# Nanobody design against a bacterial carboxymuconolactone decarboxylase-like protein

The target was a bacterial carboxymuconolactone decarboxylase-like domain-containing protein.

Target sequence: MTSDLFNSDGYQDRQKWDLGAWPEMYDRLKELRMTVFTAEPGLQLNLMVFTIASQAAGCRHCTAHGAYGLANFGVPIAKVQALWEFADSPMFSPRERAALSFAAAAGSTPRSVTPEHHAELRSHFSDAEVRTLLSAASIAGFMNTYNDSLATVTDQASVDWASQYLAPLGWDVGKHVGQRHEQRLQGPPGT

Starting nanobody, numbered sequentially along the chain: QVQLQESGGGLVQAGGSLRLSCAASGSTSSIFAMGWYRQAPGKEREFVATIFINGATYYADSVKGRFTISRDNAKNTVYLQMNSLKPEDTAVYYCAVFKLGGENLLPWLPYWGQGTQVTVSS

All structures and binding effects described here were predicted by computation, not measured in a laboratory.

## The CDR loops at the target surface

The first candidate put valine in place of the binder's Ala56, in CDR2. Predicted affinity was about the same. Both side chains rested against target Thr38, and although binder Tyr58 and Asn104 gained hydrogen bonds to the target's backbone, there was no net benefit. The starting design remained the running best.

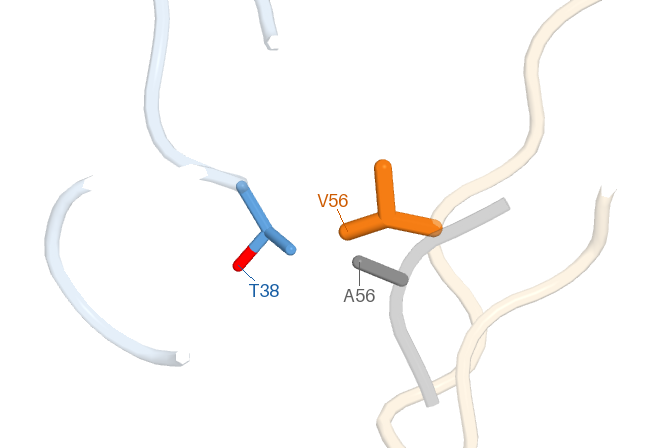
Valine in place of Ala56 beside target Thr38, with the old side chain gray, the new one orange and the target blue. The close-ups each come from a single predicted structure, whose polar contacts are dashed; the text goes by what most predictions agree on, which may be fewer bonds.

Next came glutamate in place of Gly102, in CDR3, which was expected neither to help nor to hurt. Glycine had only grazed target Gly20 and Tyr26, and glutamate added just a faint touch on Asp18. The new charge apparently found no partner, and the change was dropped.

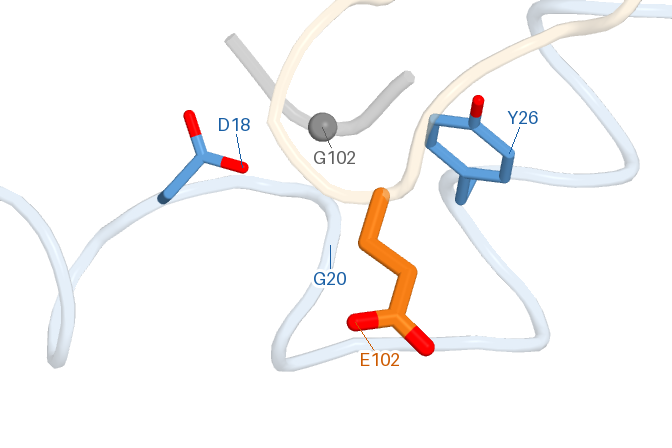
Glutamate in place of Gly102, with target Asp18, Gly20 and Tyr26.

Methionine in place of Leu106, also in CDR3, left predicted affinity essentially level. Both residues leaned on target His65, suggesting that one medium-sized hydrophobic side chain served as well as the other. Leucine stayed.

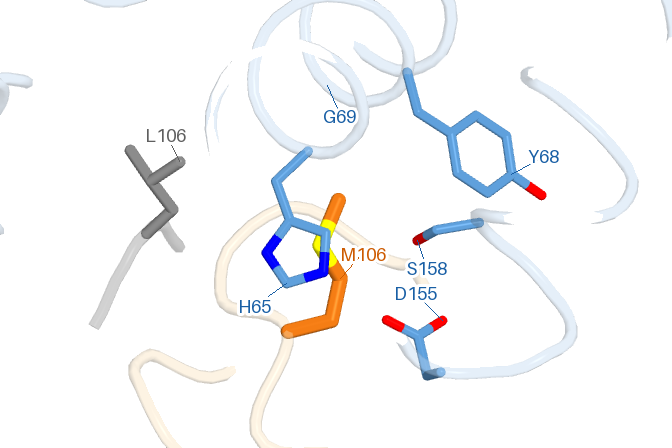
Methionine in place of Leu106 near target His65, Tyr68 and Asp155, with the old binder overlaid on the new pose.

Another candidate paired glycine in place of Ser29, in CDR1, with histidine in place of Gly102. Predicted affinity hardly moved. Position 29 had no lasting contact in either form, and histidine only brushed target Asp18, Gly20 and Tyr26, as glutamate had. Binder Leu109 lost touch with target Tyr68. Neither change was kept.

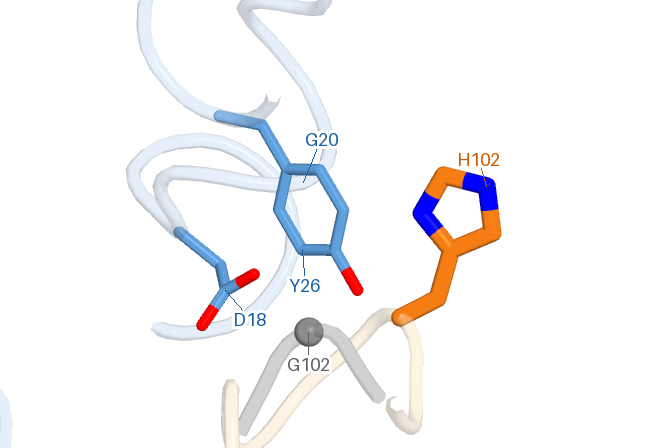
Histidine in place of Gly102, with target Asp18, Gly20 and Tyr26.

Isoleucine in place of CDR3's Leu109 made no real difference to predicted affinity. It retained the contact with target Tyr68 and reached Leu185, while binder Tyr94, Tyr111 and Trp112 also met the target's C-terminal stretch. Those additions seemed to be worth little, and the starting design was still the running best.

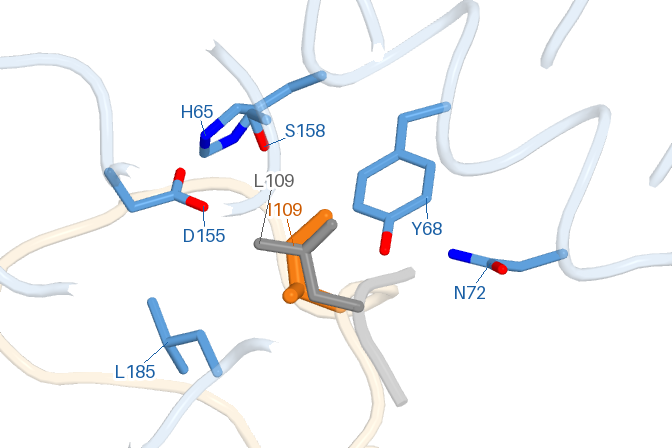
Isoleucine in place of Leu109, with target residues including Tyr68 and Leu185.

## CDR3 and the surface around target Phe73

One candidate combined serine in place of Thr50, in CDR2, with arginine in place of Phe98 and phenylalanine in place of Trp108, both in CDR3. Predicted affinity was far lower. All three original residues had pressed against target Phe73, and tryptophan had also reached Leu47 and Gly69 and hydrogen-bonded to the backbone of Asn72.

In the shifted pose, serine scarcely met Phe73 and phenylalanine only skimmed target Arg33. Arginine touched Asn72 and Phe73 but brought a charge to a largely hydrophobic patch. Disrupting that cluster was the likely cost, though no single change could be blamed. All three were discarded.

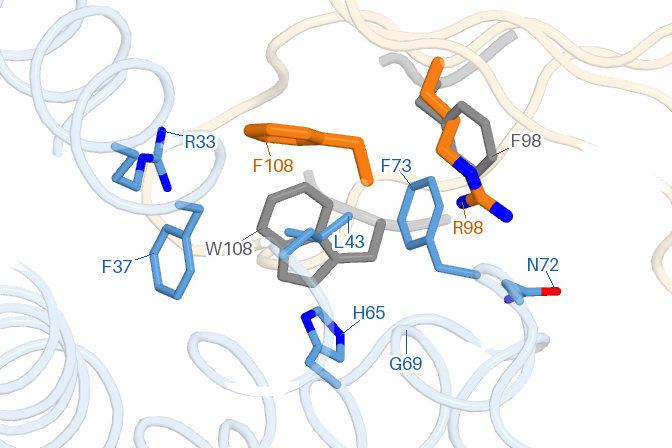
Phenylalanine in place of Trp108 and arginine in place of Phe98, with target residues including Arg33, Asn72 and Phe73.

Proline in place of Gly102 and alanine in place of Pro107, both in CDR3, were together expected to help. The new proline lay against target Gln183, while alanine gave up the old proline's contact with Arg33 and lightly touched His65 and Asp155. Binder Glu103 gained a contact with target Arg180, and two framework residues met the target's C-terminal stretch.

Proline restricts the backbone, so relocating it may have favored a better-fitting loop shape, although the two changes were not tested separately. This candidate became the running best.

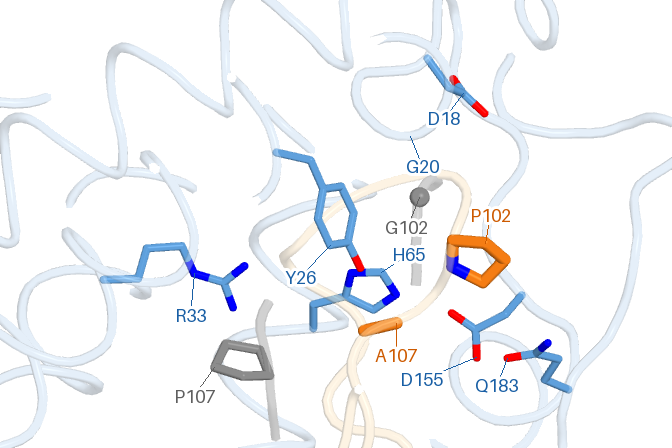
Proline in place of Gly102 and alanine in place of Pro107, with target residues including Arg33, His65, Asp155 and Gln183.

On that background came tryptophan in place of Phe98, leucine in place of Pro102 and phenylalanine in place of Tyr111, all in CDR3. Predicted affinity was lower. Tryptophan held target Phe73 but lost Asn72, which Phe98 touched in the running best. Leucine traded target Gln183 for Tyr26, and position 111 let go of Leu185.

The pose also moved, parting binder Asn54 and Ala56 from target Met34 and Thr38. The loop changes may thus have unsettled CDR2 as well, and none was kept.

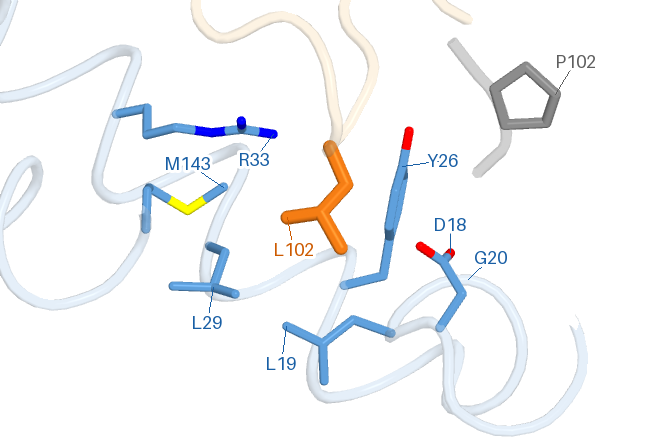
Leucine in place of Pro102 near target Asp18, Gly20 and Tyr26, with the old binder overlaid on the new pose.

## CDR2 at target Met34 and Thr38

Aspartate in place of Asn54, in CDR2, along with glycine in place of Ala107, in CDR3, was expected to hurt badly. Asparagine had both rested on target Met34 and hydrogen-bonded to Thr38, whereas aspartate kept only the hydrogen bond. Glycine merely grazed target Arg33, and binder Glu103 lost a salt bridge to target Arg180. A charge beside the hydrophobic methionine, a looser CDR3 or both could explain the drop. The running best stood.

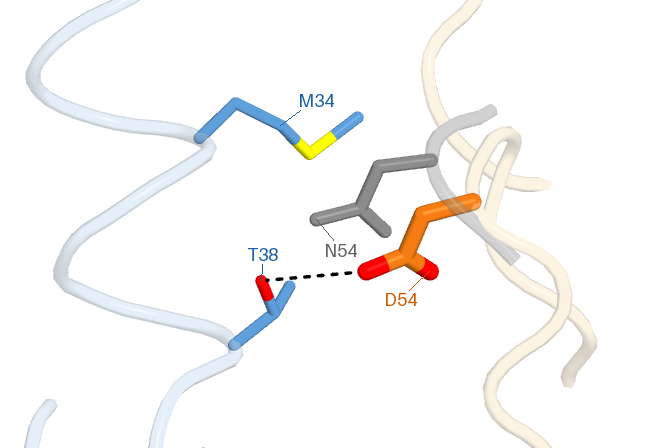
Aspartate in place of Asn54, with target Met34 and Thr38.

With serine in place of Asn54 and aspartate in place of Tyr111, predicted affinity was far below the running best. The shorter serine lost target Met34 and the hydrogen bond to Thr38, and neighboring Ile53 and Ala56 lost their contacts with the same two residues. Aspartate no longer reached target Leu185.

Both replacements of Asn54 had given up Met34, which suggested that asparagine's length and neutral amide suited this spot, though each came with a second change. This pair was also set aside.

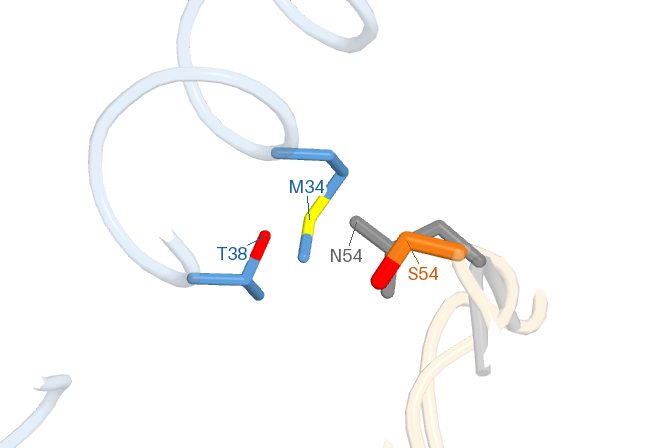
Serine in place of Asn54, with target Met34 and Thr38.

## Aromatic side chains and the middle of CDR3

The next candidate carried phenylalanine in place of Tyr58, in CDR2, plus phenylalanine in place of Leu106 and tyrosine in place of Trp108, in CDR3. Predicted affinity was higher. Without its hydroxyl, position 58 lost a hydrogen bond to the backbone of target Thr38, but the ring still covered Thr38 and Leu43.

Leu106 had been lying among target Phe50, Cys62, His65 and Met143, and phenylalanine settled against Arg33, Ile139 and Met143. Tyr108 kept tryptophan's contacts with target Leu47, Gly69 and Phe73 and formed hydrogen bonds to Arg33 and the backbone of Asn72. Aromatic rings can lie along both hydrophobic side chains and arginine, which may have contributed, but the credit belonged to the set. All three changes entered the running best.

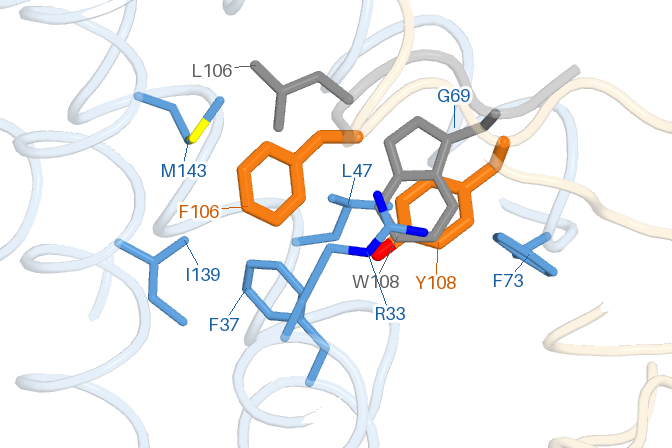
Tyrosine in place of Trp108 and phenylalanine in place of Leu106, with target residues including Arg33, Leu47, Phe73 and Met143.

Arginine in place of Glu103, alone in CDR3, was expected to help. In the running best, glutamate had simply leaned on target His181. Arginine formed a salt bridge with target Asp18, hydrogen-bonded to the backbone of Gln15 and sat against Gly20, with which it shared a backbone-to-backbone hydrogen bond. A long, positive side chain appeared well matched to this acidic residue and the backbone around it. The candidate became the running best.

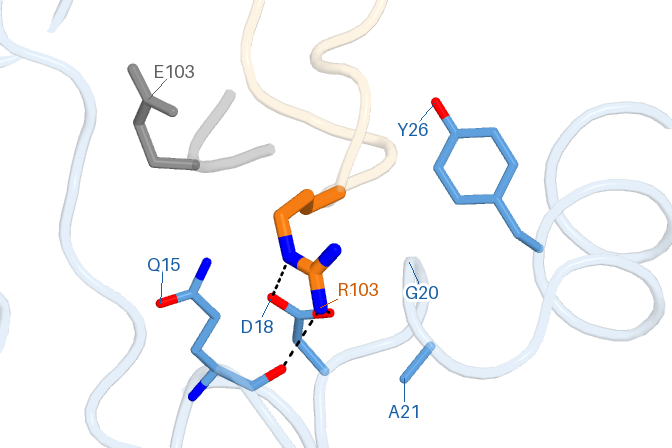
Arginine in place of Glu103 near target Gln15, Asp18 and Gly20, with the old binder overlaid on the new pose.

Tyrosine in place of Phe52, in CDR2, sent predicted affinity sharply lower. Phenylalanine had sat among target Met34, Thr38, Leu43 and Phe73, and tyrosine kept all but Met34. That modest difference did not fully explain so large a drop. Plausibly the hydroxyl was crowded, or shut away from water without a hydrogen-bonding partner. Phenylalanine stayed.

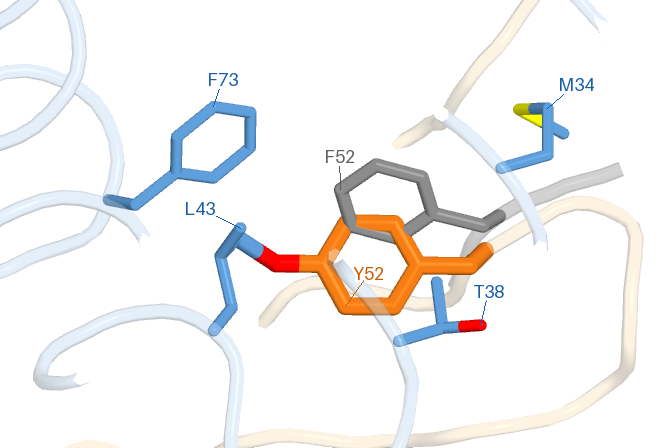
Tyrosine in place of Phe52, with target Met34, Thr38, Leu43 and Phe73.

For histidine in place of CDR3's Asn104, predicted affinity was roughly unchanged. Asparagine by then made only glancing contact with target Asp18, Tyr26 and Thr152. Histidine rested against Asp155, but this apparently added little and it was not adopted.

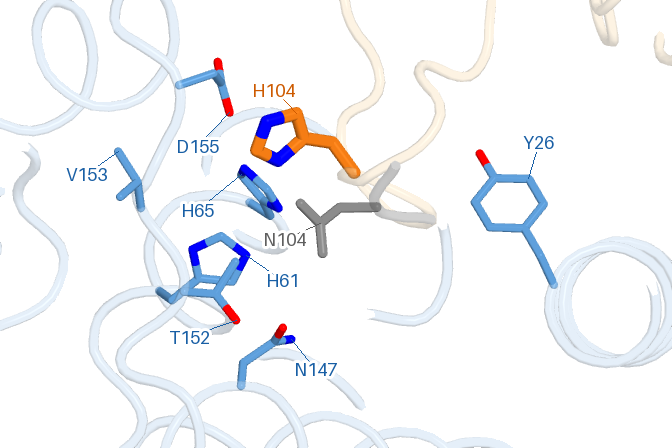
Histidine in place of Asn104, with target residues including Tyr26, Thr152 and Asp155.

## Hydrophobic contacts across CDR2 and CDR3

Leucine in place of Ile53 and tyrosine in place of Phe58, in CDR2, were joined by glycine in place of Leu105, in CDR3. The combination was expected to hurt. Position 53 still touched target Met34, and tyrosine regained its hydrogen bond to the Thr38 backbone while losing close contact with Thr38 and Gly42.

Leu105 had nestled among target Leu19, Tyr26, Leu29, Lys30 and Met143, whereas glycine retained only the backbone hydrogen bond to Arg33. Emptying that hydrophobic site was the likeliest cause, though it was not isolated. The running best was unchanged.

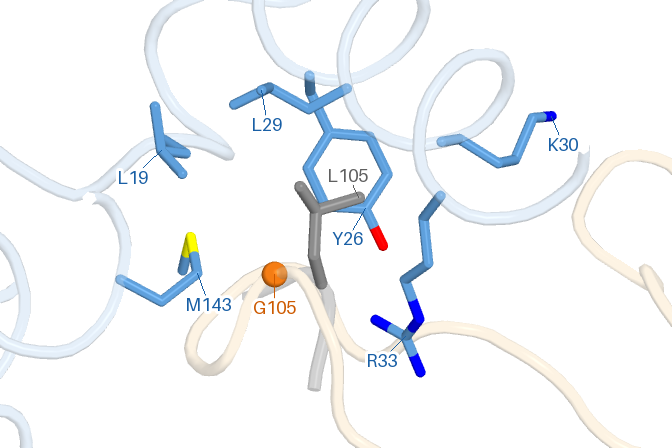
Glycine in place of Leu105, with target Leu19, Tyr26, Leu29, Lys30, Arg33 and Met143.

A further candidate had valine in place of Phe52, threonine in place of Phe98 and serine in place of Arg103. Predicted affinity was lower. Valine and threonine each touched only target Phe73, and serine lost the Asp18 salt bridge, its backbone bonding instead to target His61 and Asn147.

The nanobody shifted, bringing its Phe32 onto target Met34, Thr38 and Leu43 but breaking framework contacts with Asn72 and Phe73. The smaller side chains probably could not hold the earlier pose, and they were not kept.

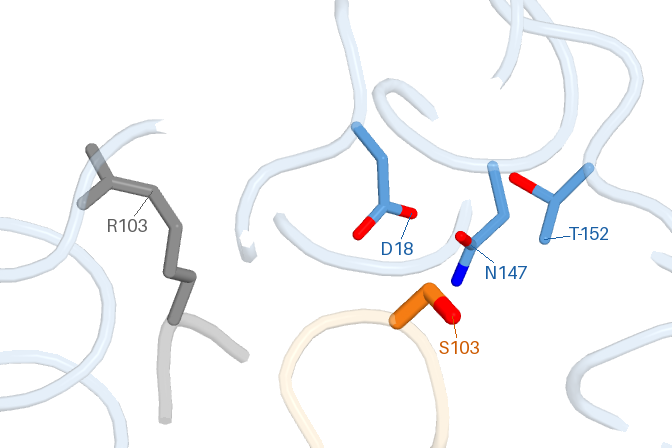
Serine in place of Arg103 near target Asp18, Asn147 and Thr152, with the old binder overlaid on the new pose.

Leucine in place of Thr50, together with leucine in place of Phe98, lowered predicted affinity. Both leucines still met target Phe73, but position 98 lost Asn72. The flat ring may have fitted better there, or leucine may have crowded position 50, and the contacts did not settle which. Neither change was retained.

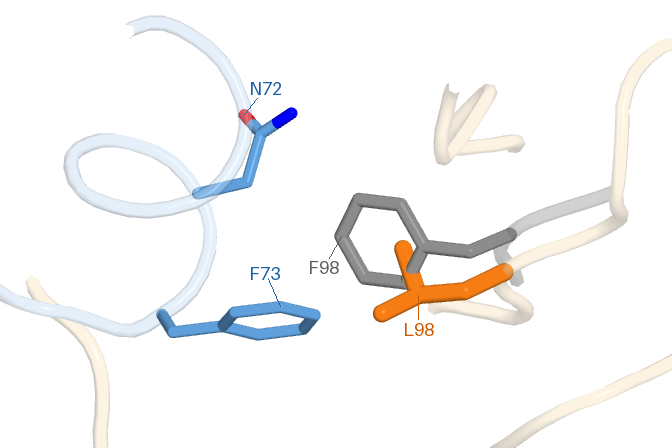
Leucine in place of Phe98, with target Asn72 and Phe73.

## What this target wants from a binder

The best design overall was the candidate that introduced Arg103. It also carried Phe58, Pro102, Phe106, Ala107 and Tyr108, and its predicted affinity was far higher than the starting nanobody's, with a confidently modelled interface.

Its sequence: QVQLQESGGGLVQAGGSLRLSCAASGSTSSIFAMGWYRQAPGKEREFVATIFINGATFYADSVKGRFTISRDNAKNTVYLQMNSLKPEDTAVYYCAVFKLGPRNLFAYLPYWGQGTQVTVSS

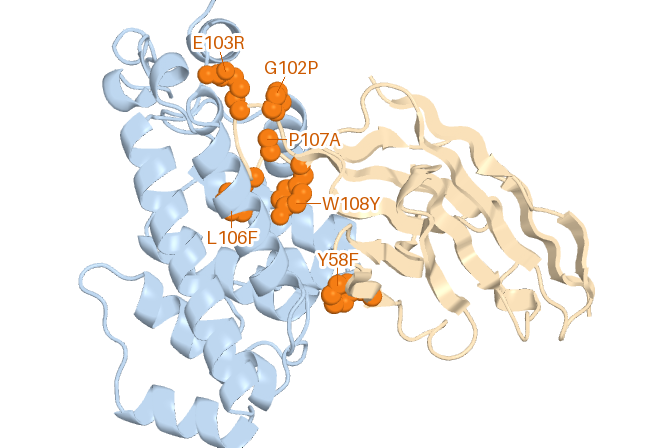
The whole final complex, with the target pale blue, the binder pale orange and side chains that differ from the start as orange spheres.

The predictions favored a largely aromatic cluster around target Phe73, built from binder Phe47, Thr50, Phe52, Phe98 and Tyr108, with framework Tyr37 hydrogen-bonded to the backbone of target Asn72. Along target Met34, Thr38 and Leu43, they favored plain phenyl rings at binder positions 52 and 58 and a neutral amide at 54.

In CDR3, they favored leucine at 105 in the hydrophobic site by target Tyr26, phenylalanine at 106 against target Arg33 and Met143, and proline at 102 paired with alanine at 107. The clearest single gain was a positive side chain at 103, facing target Asp18. Positions 56, 104 and 109 tolerated the substitutions tried without predicted benefit.

The clearest thing to avoid was a hydroxyl on the ring at 52. With less certainty, since these changes came in groups, the predictions also argued against replacing Phe98, shortening or charging Asn54, and removing the side chain of Leu105.